Reading the interface of a minibinder against oligoribonuclease

The starting design was a 73-residue minibinder of three helices, set against a largely helical patch of Pseudomonas oligoribonuclease. Every statement about binding here comes from a prediction of the interface, and the structures too were computed rather than measured.

Target sequence: MKEKEERLAWLDLETTGFTELNRRGVYQHKLLEIAVLITNKDLEYVDELNLVIGHDREEAQYWADEYVLNMHTKNGLWDDCAASSVTHEQAQDTILEFFAKHHIEARQTALWGNSVYLDRVFIEAKLPLLSDHLHYQNGDISSVKRFIQLISPEFEPVKARCHRAMDDIKESVAEARVYMDLIKPGLEKILQARRAKERVIRERESGSDYTP

Starting binder sequence: HPLTKEEVRAEIMELLARLLGKFQEYRRRQGLNPDDLSDDALQDHYEYFYKYGPYDPDYQRLKELHRMLRAME

Predicted starting complex, target first:
């Protein structure tokens, strides 16, 4: 695999909620919106896809968690769902075509995002072909945040969440960039030191008597 | 008599409003904005019902009504 061709798939879902994360809870909750954002390994934008799933407003709202009902009333998602005719099957097919466009072949890439185990449960239940296409490992940046918070509990990246899938996943990539910027300089210093040490060892083992 | 589909739906909406009100009051007692829609407020909502929902009769009734509505559809 060539380094410059590596793609990350960032996904976010908006749903009626996720109380009772077992299969019964997932059956009762509805998938409302799916965002897919493609970046390279440096987290630079490549492409995006956003799909709103069609629902009768009232039928979806009866299944919503109480806070979520209010939240999606204010962010306009119930209206967008009512206007959409996209089915789960159509959404799944469109995402798989989008992956093929970007050379994301079966079981090649992890699911990237925040708290992605919740999204994984929904995808397994509602979008099984998409689930089978993703690698089983997650790129969960919420775990990175929690690790940083062991060091500095007050640390919180600035995010302006509106609970719409594309806006939220773009915030997740921006969050990941903060973490990359924090980590990358320290990692590079370690790698530089290792390369210098390896050079010295290689010269000693060759019996070099080189004088500049 | 057994509840009709319309009666189940009406009770669900009533319970959703009542449960939201309980969470908003909890936020108010903590000195927080009860109408906040931030990620922090959303996470607080799930923590609240994770902790207290199993012991809240309205929350348990909502789950029962969802089971009934599913069986009617």
């Amino acid at each position: 695999m060539k380094e410059k061709e590596e793609r990350l798939a960032w996904l976010d879902l908006e749903t009626t909620g996720f109380t009772e994360l077992n299969r019964r809870g997932v059956y009762q909750h509805k998938l409302l919106e799916i965002a897919v954002l493609i970046t390279n390994k440096d987290l630079e934008y490549v492409d995006e896809l956003n799909l709103v799933i069609g629902h009768d407003r009232e039928e979806a709202q009866y299944w919503a968690d109480e806070y979520v009902l209010n939240m999606h009333t204010k962010n306009g998602l119930w209206d967008d769902c009512a206007a959409s005719s996209v089915t789960h099957e159509q959404a799944q097919d469109t995402i798989l075509e989008f992956f093929a466009k970007h050379h994301i072949e079966a079981r090649q890439t992890a699911l990237w995002g925040n708290s992605v185990y919740l999204d994984r449960v929904f995808i397994e239940a509602k979008l099984p072909l998409l689930s089978d296409h993703l690698h089983y490992q997650n790129g969960d940046i919420s775990s990175v945040k929690r690790f940083i918070q062991l060091i500095s509990p007050e640390f919180e990246p600035v995010k302006a969440r509106c609970h719409r899938a594309m806006d939220d996943i773009k915030e997740s990539v921006a969050e990941a960039r903060v973490y990359m910027d924090l980590i990358k300089p320290g990692l590079e210093k370690i790698l530089q030191a290792r390369r210098a040490k390896e050079r010295v060892i290689r010269e000693r083992e060759s019996g070099s008597d080189y004088t500049p | 008599h057994p509840l009709t589909k319309e009666e189940v739906r009406a009770e669900i909406m009533e319970l959703l409003a009542r449960l939201l009100g309980k969470f908003q009051e909890y936020r108010r007692r903590q000195g927080l904005n009860p109408d906040d829609l931030s990620d922090d407020a959303l996470q607080d909502h799930y923590e609240y019902f994770y902790k207290y929902g199993p012991y809240d009769p309205d929350y348990q009734r909502l789950k029962e009504l969802h089971r009934m509505l599913r069986a009617m559809e």

The binder's first helix lay along the target's helical surface, with R9, I12 and M13 against target Y62, and L16, L19, L20 and F23 covering target E66, Y67, L69 and N70. In the following loop, the backbones of binder D36 and L37 hydrogen-bonded to target Y67 and H163. From the second helix, D39 formed a salt bridge with target R161, while L42, H45, Y46 and F49 touched the region around target D65, E66 and Y67. From the third, K63 paired with target E20, and H66 and L69 rested on target W63. Replacements always refer to the binder, and each trial was compared with the baseline, the best design up to that point.

Trial 1 made the replacement H45F in the second helix, and predicted binding was much weaker. The histidine had hydrogen-bonded to target E66 and packed against both E66 and Y67. Phenylalanine keeps a flat ring but cannot make that bond. The variant had no reliable pose, so the cause is uncertain, though this design may have depended on the polar contact.

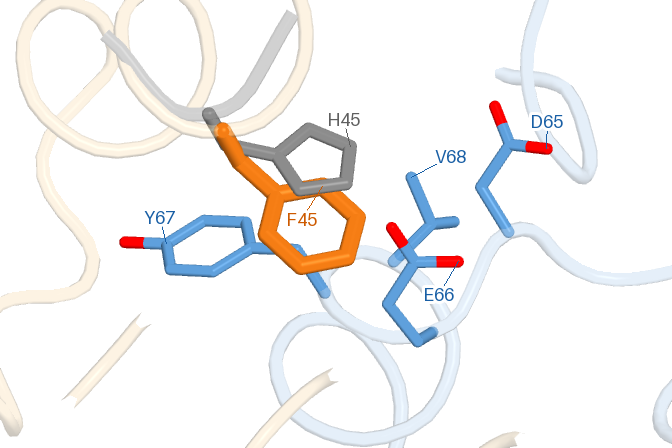
H45F near target D65, E66, Y67 and V68, with the variant laid onto the earlier design's pose, the old side chain gray, the new one orange and the target's residues blue. Only one of the repeated predictions is pictured each time, with dashes for its possible hydrogen bonds; some don't hold up in repeat predictions, and the text doesn't count them.

In trial 2, F49L was strongly disfavored by the calculation. Binder F49, one turn further along the second helix, had rested against target E66. Leucine is also hydrophobic, but smaller and without a flat face. No dependable complex emerged to show what that difference did, and the starting design remained the baseline.

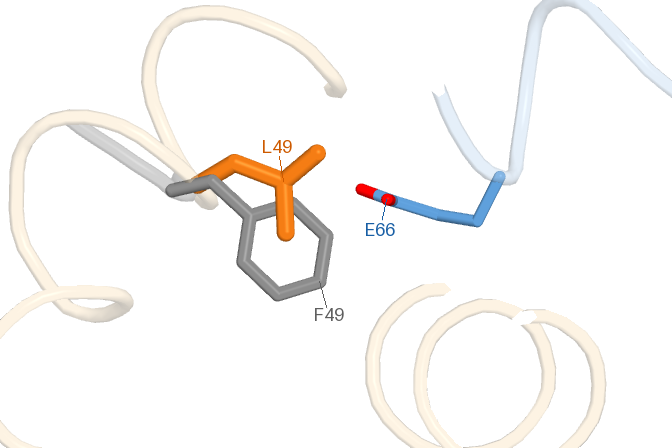
F49L beside target E66, with the variant superimposed on the earlier design's pose.

Trial 3 introduced H66R in the third helix, and the modelled interaction got much stronger. The histidine had packed on target W63 and hydrogen-bonded to the backbone of target Y62. Arginine did both and also reached the backbone of target A64. Its long side chain ends in several hydrogen-bond donors, which probably suited the backbone carbonyls there. Elsewhere, binder F49 shifted from target E66 to T19, binder L20 left target Y67, and binder Y46 lost a hydrogen bond to target D65. This design became the baseline.

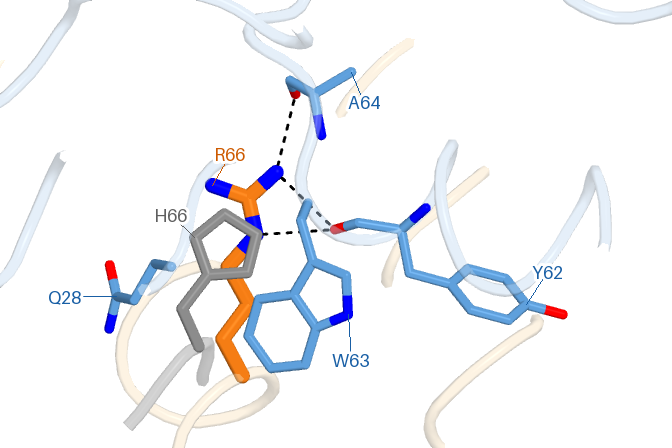
H66R with target Q28, Y62, W63 and A64.

With L16N/F23P/L69Y in trial 4, predicted affinity fell sharply. In the first helix, binder L16 had covered target E66 and L69, and F23 had packed on target Y67. Binder L69, in the third helix, had touched target Y62 and W63. The variant could not be placed with confidence. Proline tends to disrupt a helix, making F23P a reasonable suspect, but the trial could not separate the three changes.

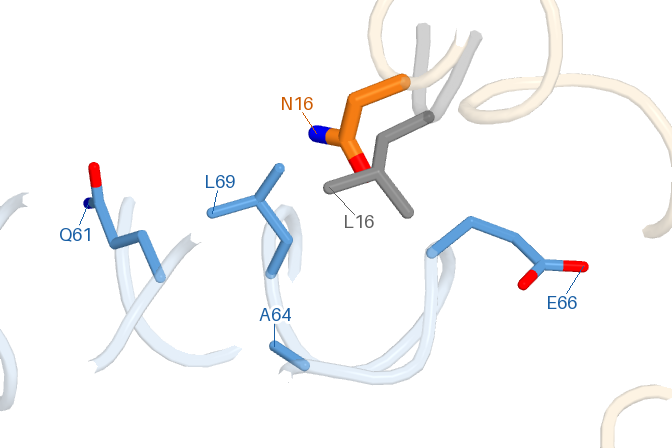
L16N near target Q61, A64, E66 and L69, with the variant overlaid on the earlier design's pose.

Trial 5 combined L16Q/F49V/E73Q, and predicted binding was stronger. Glutamine at binder position 16 still packed on target L69, gave up leucine's contact with E66, and hydrogen-bonded to the backbone of target Q61 and A64. Binder V49 touched target T19, as the phenylalanine had. At the binder's C-terminus, E73 had sat close to the like charge of target E59, whereas neutral Q73 only grazed E59 and W63. Binder L20 also regained target Y67, while binder R70 lost its packing on target W63. Both the new hydrogen bonds and the relief of repulsion are plausible contributors, but neither was isolated. All three replacements joined R66 in the baseline.

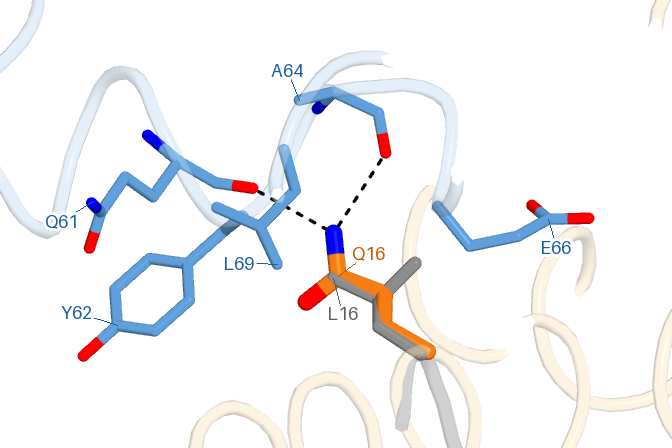
L16Q among target Q61, Y62, A64, E66 and L69.

Trial 6, V49F/R66H/R70K, was predicted to be highly deleterious. It restored two starting residues and shortened binder R70, which had only brushed target Q28 and W63. There was no trustworthy pose to inspect. Giving up the reach of R66 to the backbone of target A64 would fit the lesson of trial 3, although the other two replacements may have contributed.

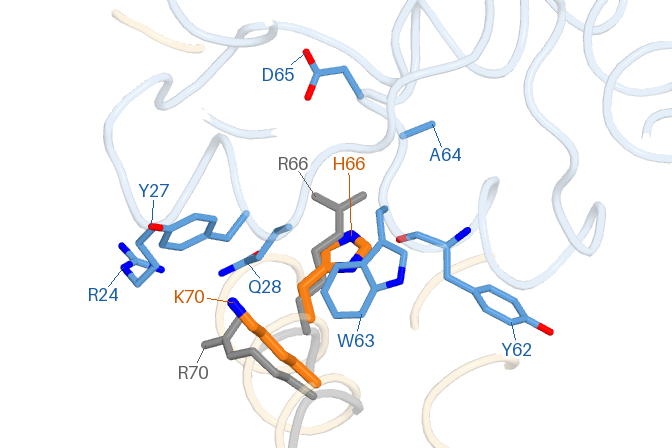
R66H and R70K near target R24, Y27, Q28, Y62, W63, A64 and D65, with the variant laid onto the earlier design's pose.

Trial 7 tested L69Y alone, and the modelled interaction got much weaker. The binder's leucine had packed on both target Y62 and W63. Tyrosine kept Y62 but lost W63, instead packing on target E59 and hydrogen-bonding to it, while binder R70 picked up a contact with W63. A compact aliphatic side chain apparently fitted against the two aromatic rings better, and the new hydrogen bond did not compensate. This replacement may also have contributed to the result of trial 4.

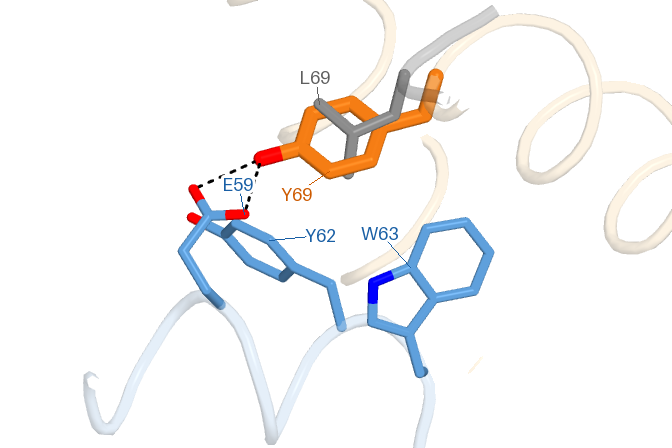
L69Y with target E59, Y62 and W63.

Predicted affinity dropped steeply in trial 8, which made the replacement F23M in the first helix. Methionine still packed on target Y67, and binder Y46 even gained a hydrogen bond to the backbone of target F18, so the contacts alone do not explain the result. One possibility is that a rigid ring supported the target's tyrosine better than a flexible chain could.

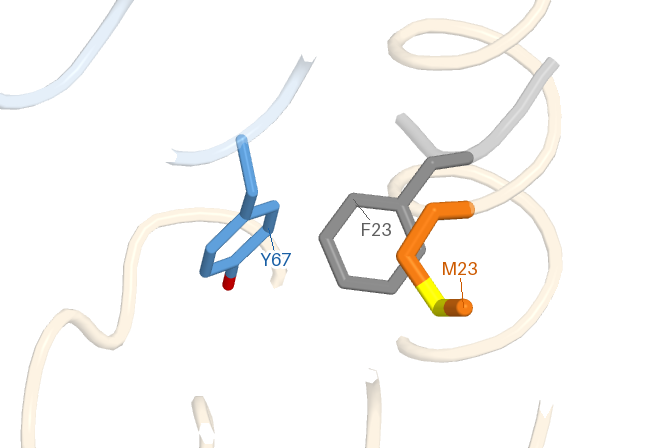
F23M beside target Y67.

In trial 9, L19M weakened predicted binding. Either side chain packed on target E66 from the first helix, but in the variant the binder's loop residue L37 no longer touched target K74. Exchanging a branched side chain for a longer, unbranched one may have shifted the packing enough to affect that loop. The baseline was still the design from trial 5.

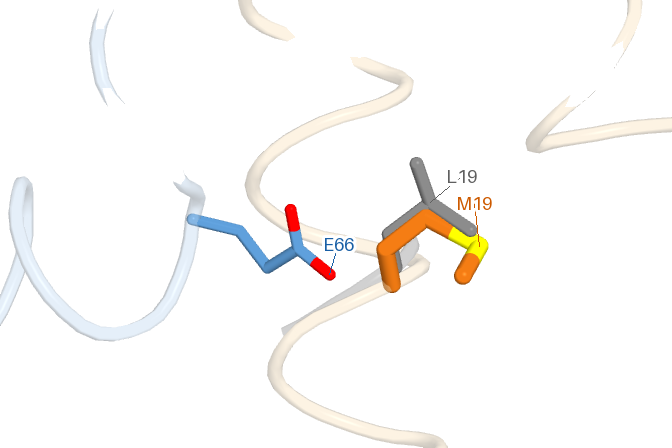
L19M beside target E66.

Trial 10 returned to H45F, and it was favored by the calculation. Phenylalanine gave up the histidine's hydrogen bond to target E66, kept the packing on E66 and Y67, and extended it to target D65. Its neighbor, binder Y46, gained packing on D65 and hydrogen bonds to that residue and to the backbone of target F18. The same replacement had been strongly disfavored in trial 1, but the binder now carried Q16, V49, R66 and Q73. Those changes presumably let the ring settle in or made the histidine's bond dispensable, though which of them mattered is unknown. The predicted effect of a replacement thus depended on its background. F45 was carried into the baseline.

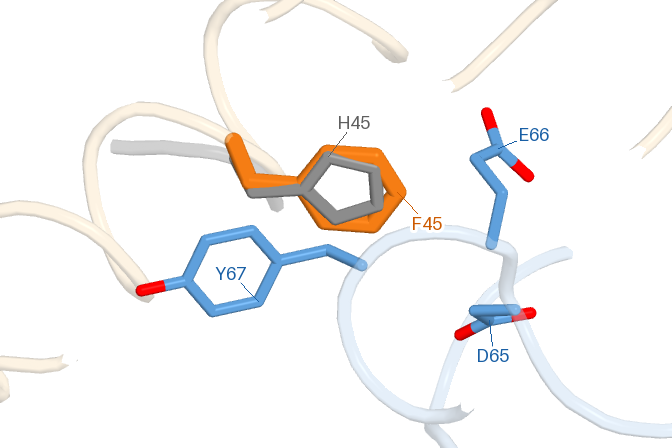
H45F with target D65, E66 and Y67.

For L20M/F23Y/L69F, in trial 11, the modelled interaction was far weaker. Binder L20 had packed on target E66 and N70, and methionine traded N70 for Y67. Binder Y23 stayed on target Y67, while binder F69 kept target Y62 but lost W63. Binder R9 gained a salt bridge to target E58. The loss of W63 echoed the tyrosine of trial 7 and suggests that rings fitted poorly at binder position 69, but the blame cannot be assigned to one replacement.

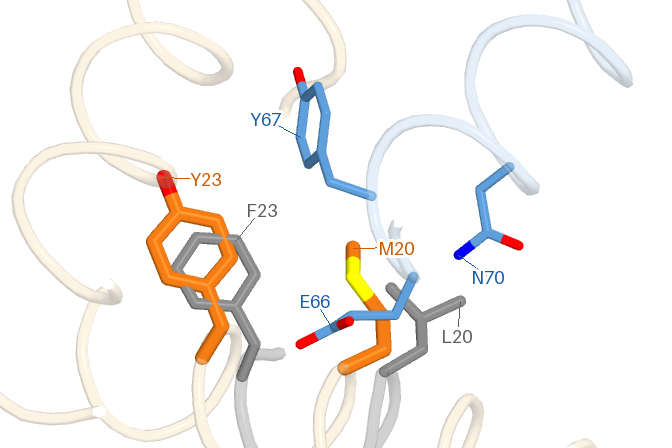
L20M and F23Y with target E66, Y67 and N70.

Trial 12 made the replacement Q16W, and predicted affinity fell a long way. The glutamine had hydrogen-bonded to the backbone of target Q61 and A64 while resting on target L69. The calculation found no convincing pose for the variant. Tryptophan is much bulkier and cannot reproduce an amide's bonding pattern, so it probably did not fit a site that had accepted both leucine and glutamine.

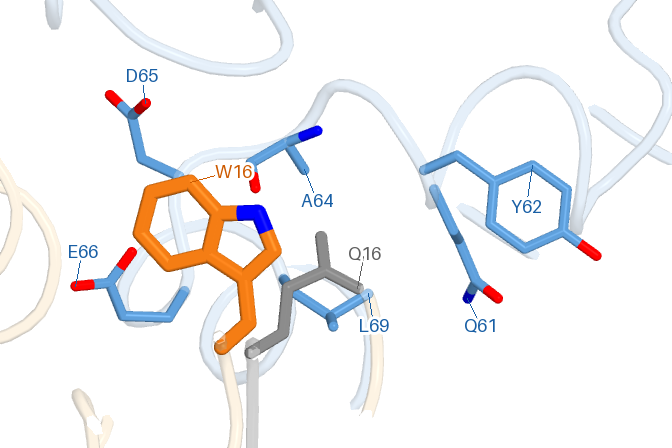
Q16W near target Q61, Y62, A64, D65, E66 and L69, with the variant superimposed on the earlier design's pose.

M13F, in trial 13, was predicted to be about neutral. The methionine, in the first helix, had packed on target Y62. Phenylalanine kept that contact and spread onto target E58 and Q61, and binder R70 came to touch target W63. The position evidently had room for a ring, but touching more of the target brought no clear predicted benefit, and M13 was retained.

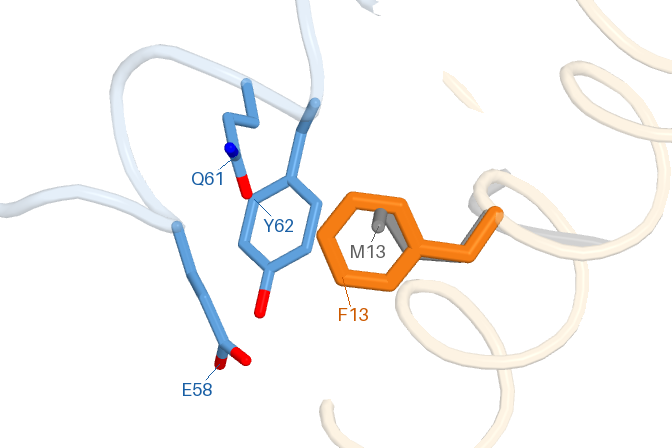
M13F with target E58, Q61 and Y62.

The calculation strongly disfavored Q16V/L20A/L69F in trial 14. Valine could not make the hydrogen bonds of binder Q16 to the target backbone, alanine removed most of the side chain that had covered target E66 and N70, and a ring again replaced the leucine against target Y62 and W63. Any of these could have mattered, and without a well-defined pose their effects could not be told apart.

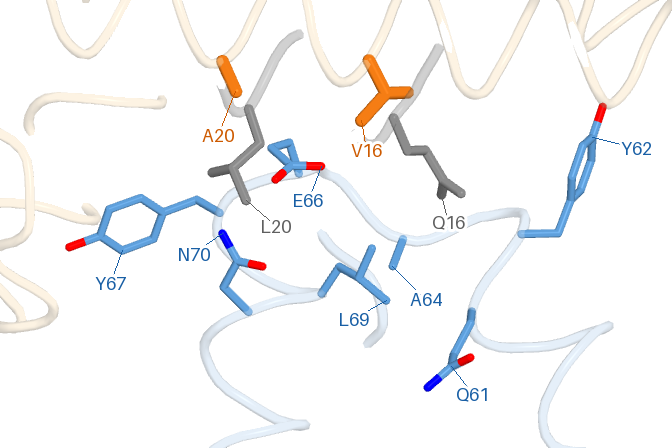
Q16V and L20A near target Q61, Y62, A64, E66, Y67, L69 and N70.

Trial 15 made the single replacement L20V, and predicted binding was much weaker. The shorter valine still touched target E66 but no longer reached N70. Binder Y59, in the third helix, also lost its packing and hydrogen bond with target E66, although binder Q16 and L37 gained contacts with target E66 and Y67, respectively. Valine is less suited to a helix as well. Since the longer methionine had also missed N70, leucine's shape probably mattered along with its length.

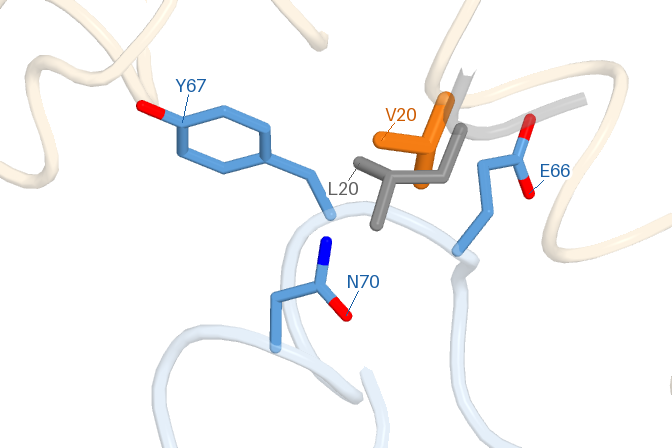
L20V with target E66, Y67 and N70.

In trial 16, Y46L lowered predicted affinity. From the second helix, the tyrosine had packed on target F18, T19 and D65 and hydrogen-bonded to D65 and to the backbone of F18. Leucine kept only the packing on F18, though binder F45 gained a contact with target T19. This loop region of the target seemed to reward a ring with a polar tip, and Y46 was kept.

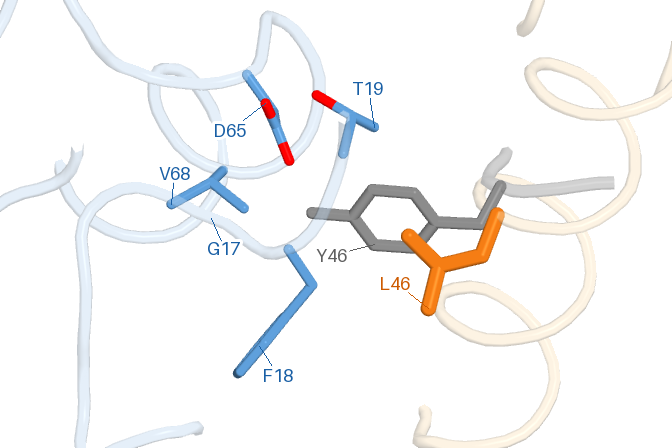
Y46L with target G17, F18, T19, D65 and V68.

The best design overall was the one from trial 10, carrying L16Q/H45F/F49V/H66R/E73Q. Its interface was modelled with confidence, and its predicted binding was much stronger than that of the starting design.

Final binder sequence: HPLTKEEVRAEIMELQARLLGKFQEYRRRQGLNPDDLSDDALQDFYEYVYKYGPYDPDYQRLKELRRMLRAMQ

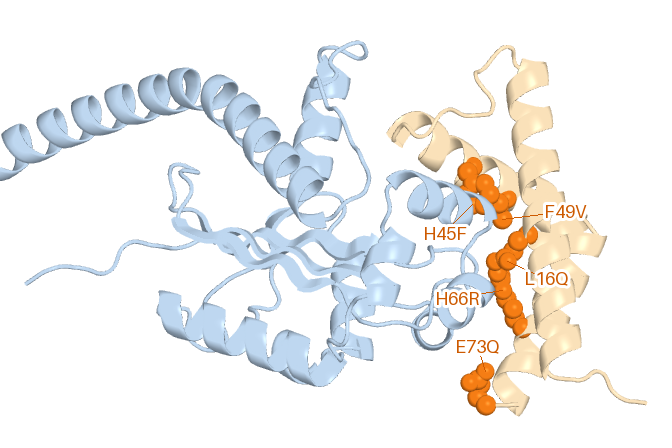
The whole final complex, with the target pale blue, the binder pale orange and the side chains that differ from the start shown as orange spheres.

The predictions favor a binder that covers the target's stretch from Q61 to N70, packing against Y62, W63 and Y67 while hydrogen-bonding to the nearby backbone. For those bonds they favor arginine at binder position 66 and, less certainly because it arrived with other changes, glutamine at 16. For packing they favor leucine at binder positions 19, 20 and 69, phenylalanine at 23 and, in the improved background, phenylalanine at 45. Tyrosine at 46 suits target F18 and D65, and position 13 accepts methionine or phenylalanine. The salt bridges from binder D39 to target R161 and binder K63 to target E20, and the hydrogen bond from binder Y59 to target E66, were present in the best design but never directly tested.

The predictions argue against tryptophan at binder position 16, a ring at 69, valine at 20, methionine at 19 or 23, and leucine at 46. They may also favor keeping negative charge away from target E59. Throughout, they favor side chains whose shape and bonding fit the site over those that merely touch more of it.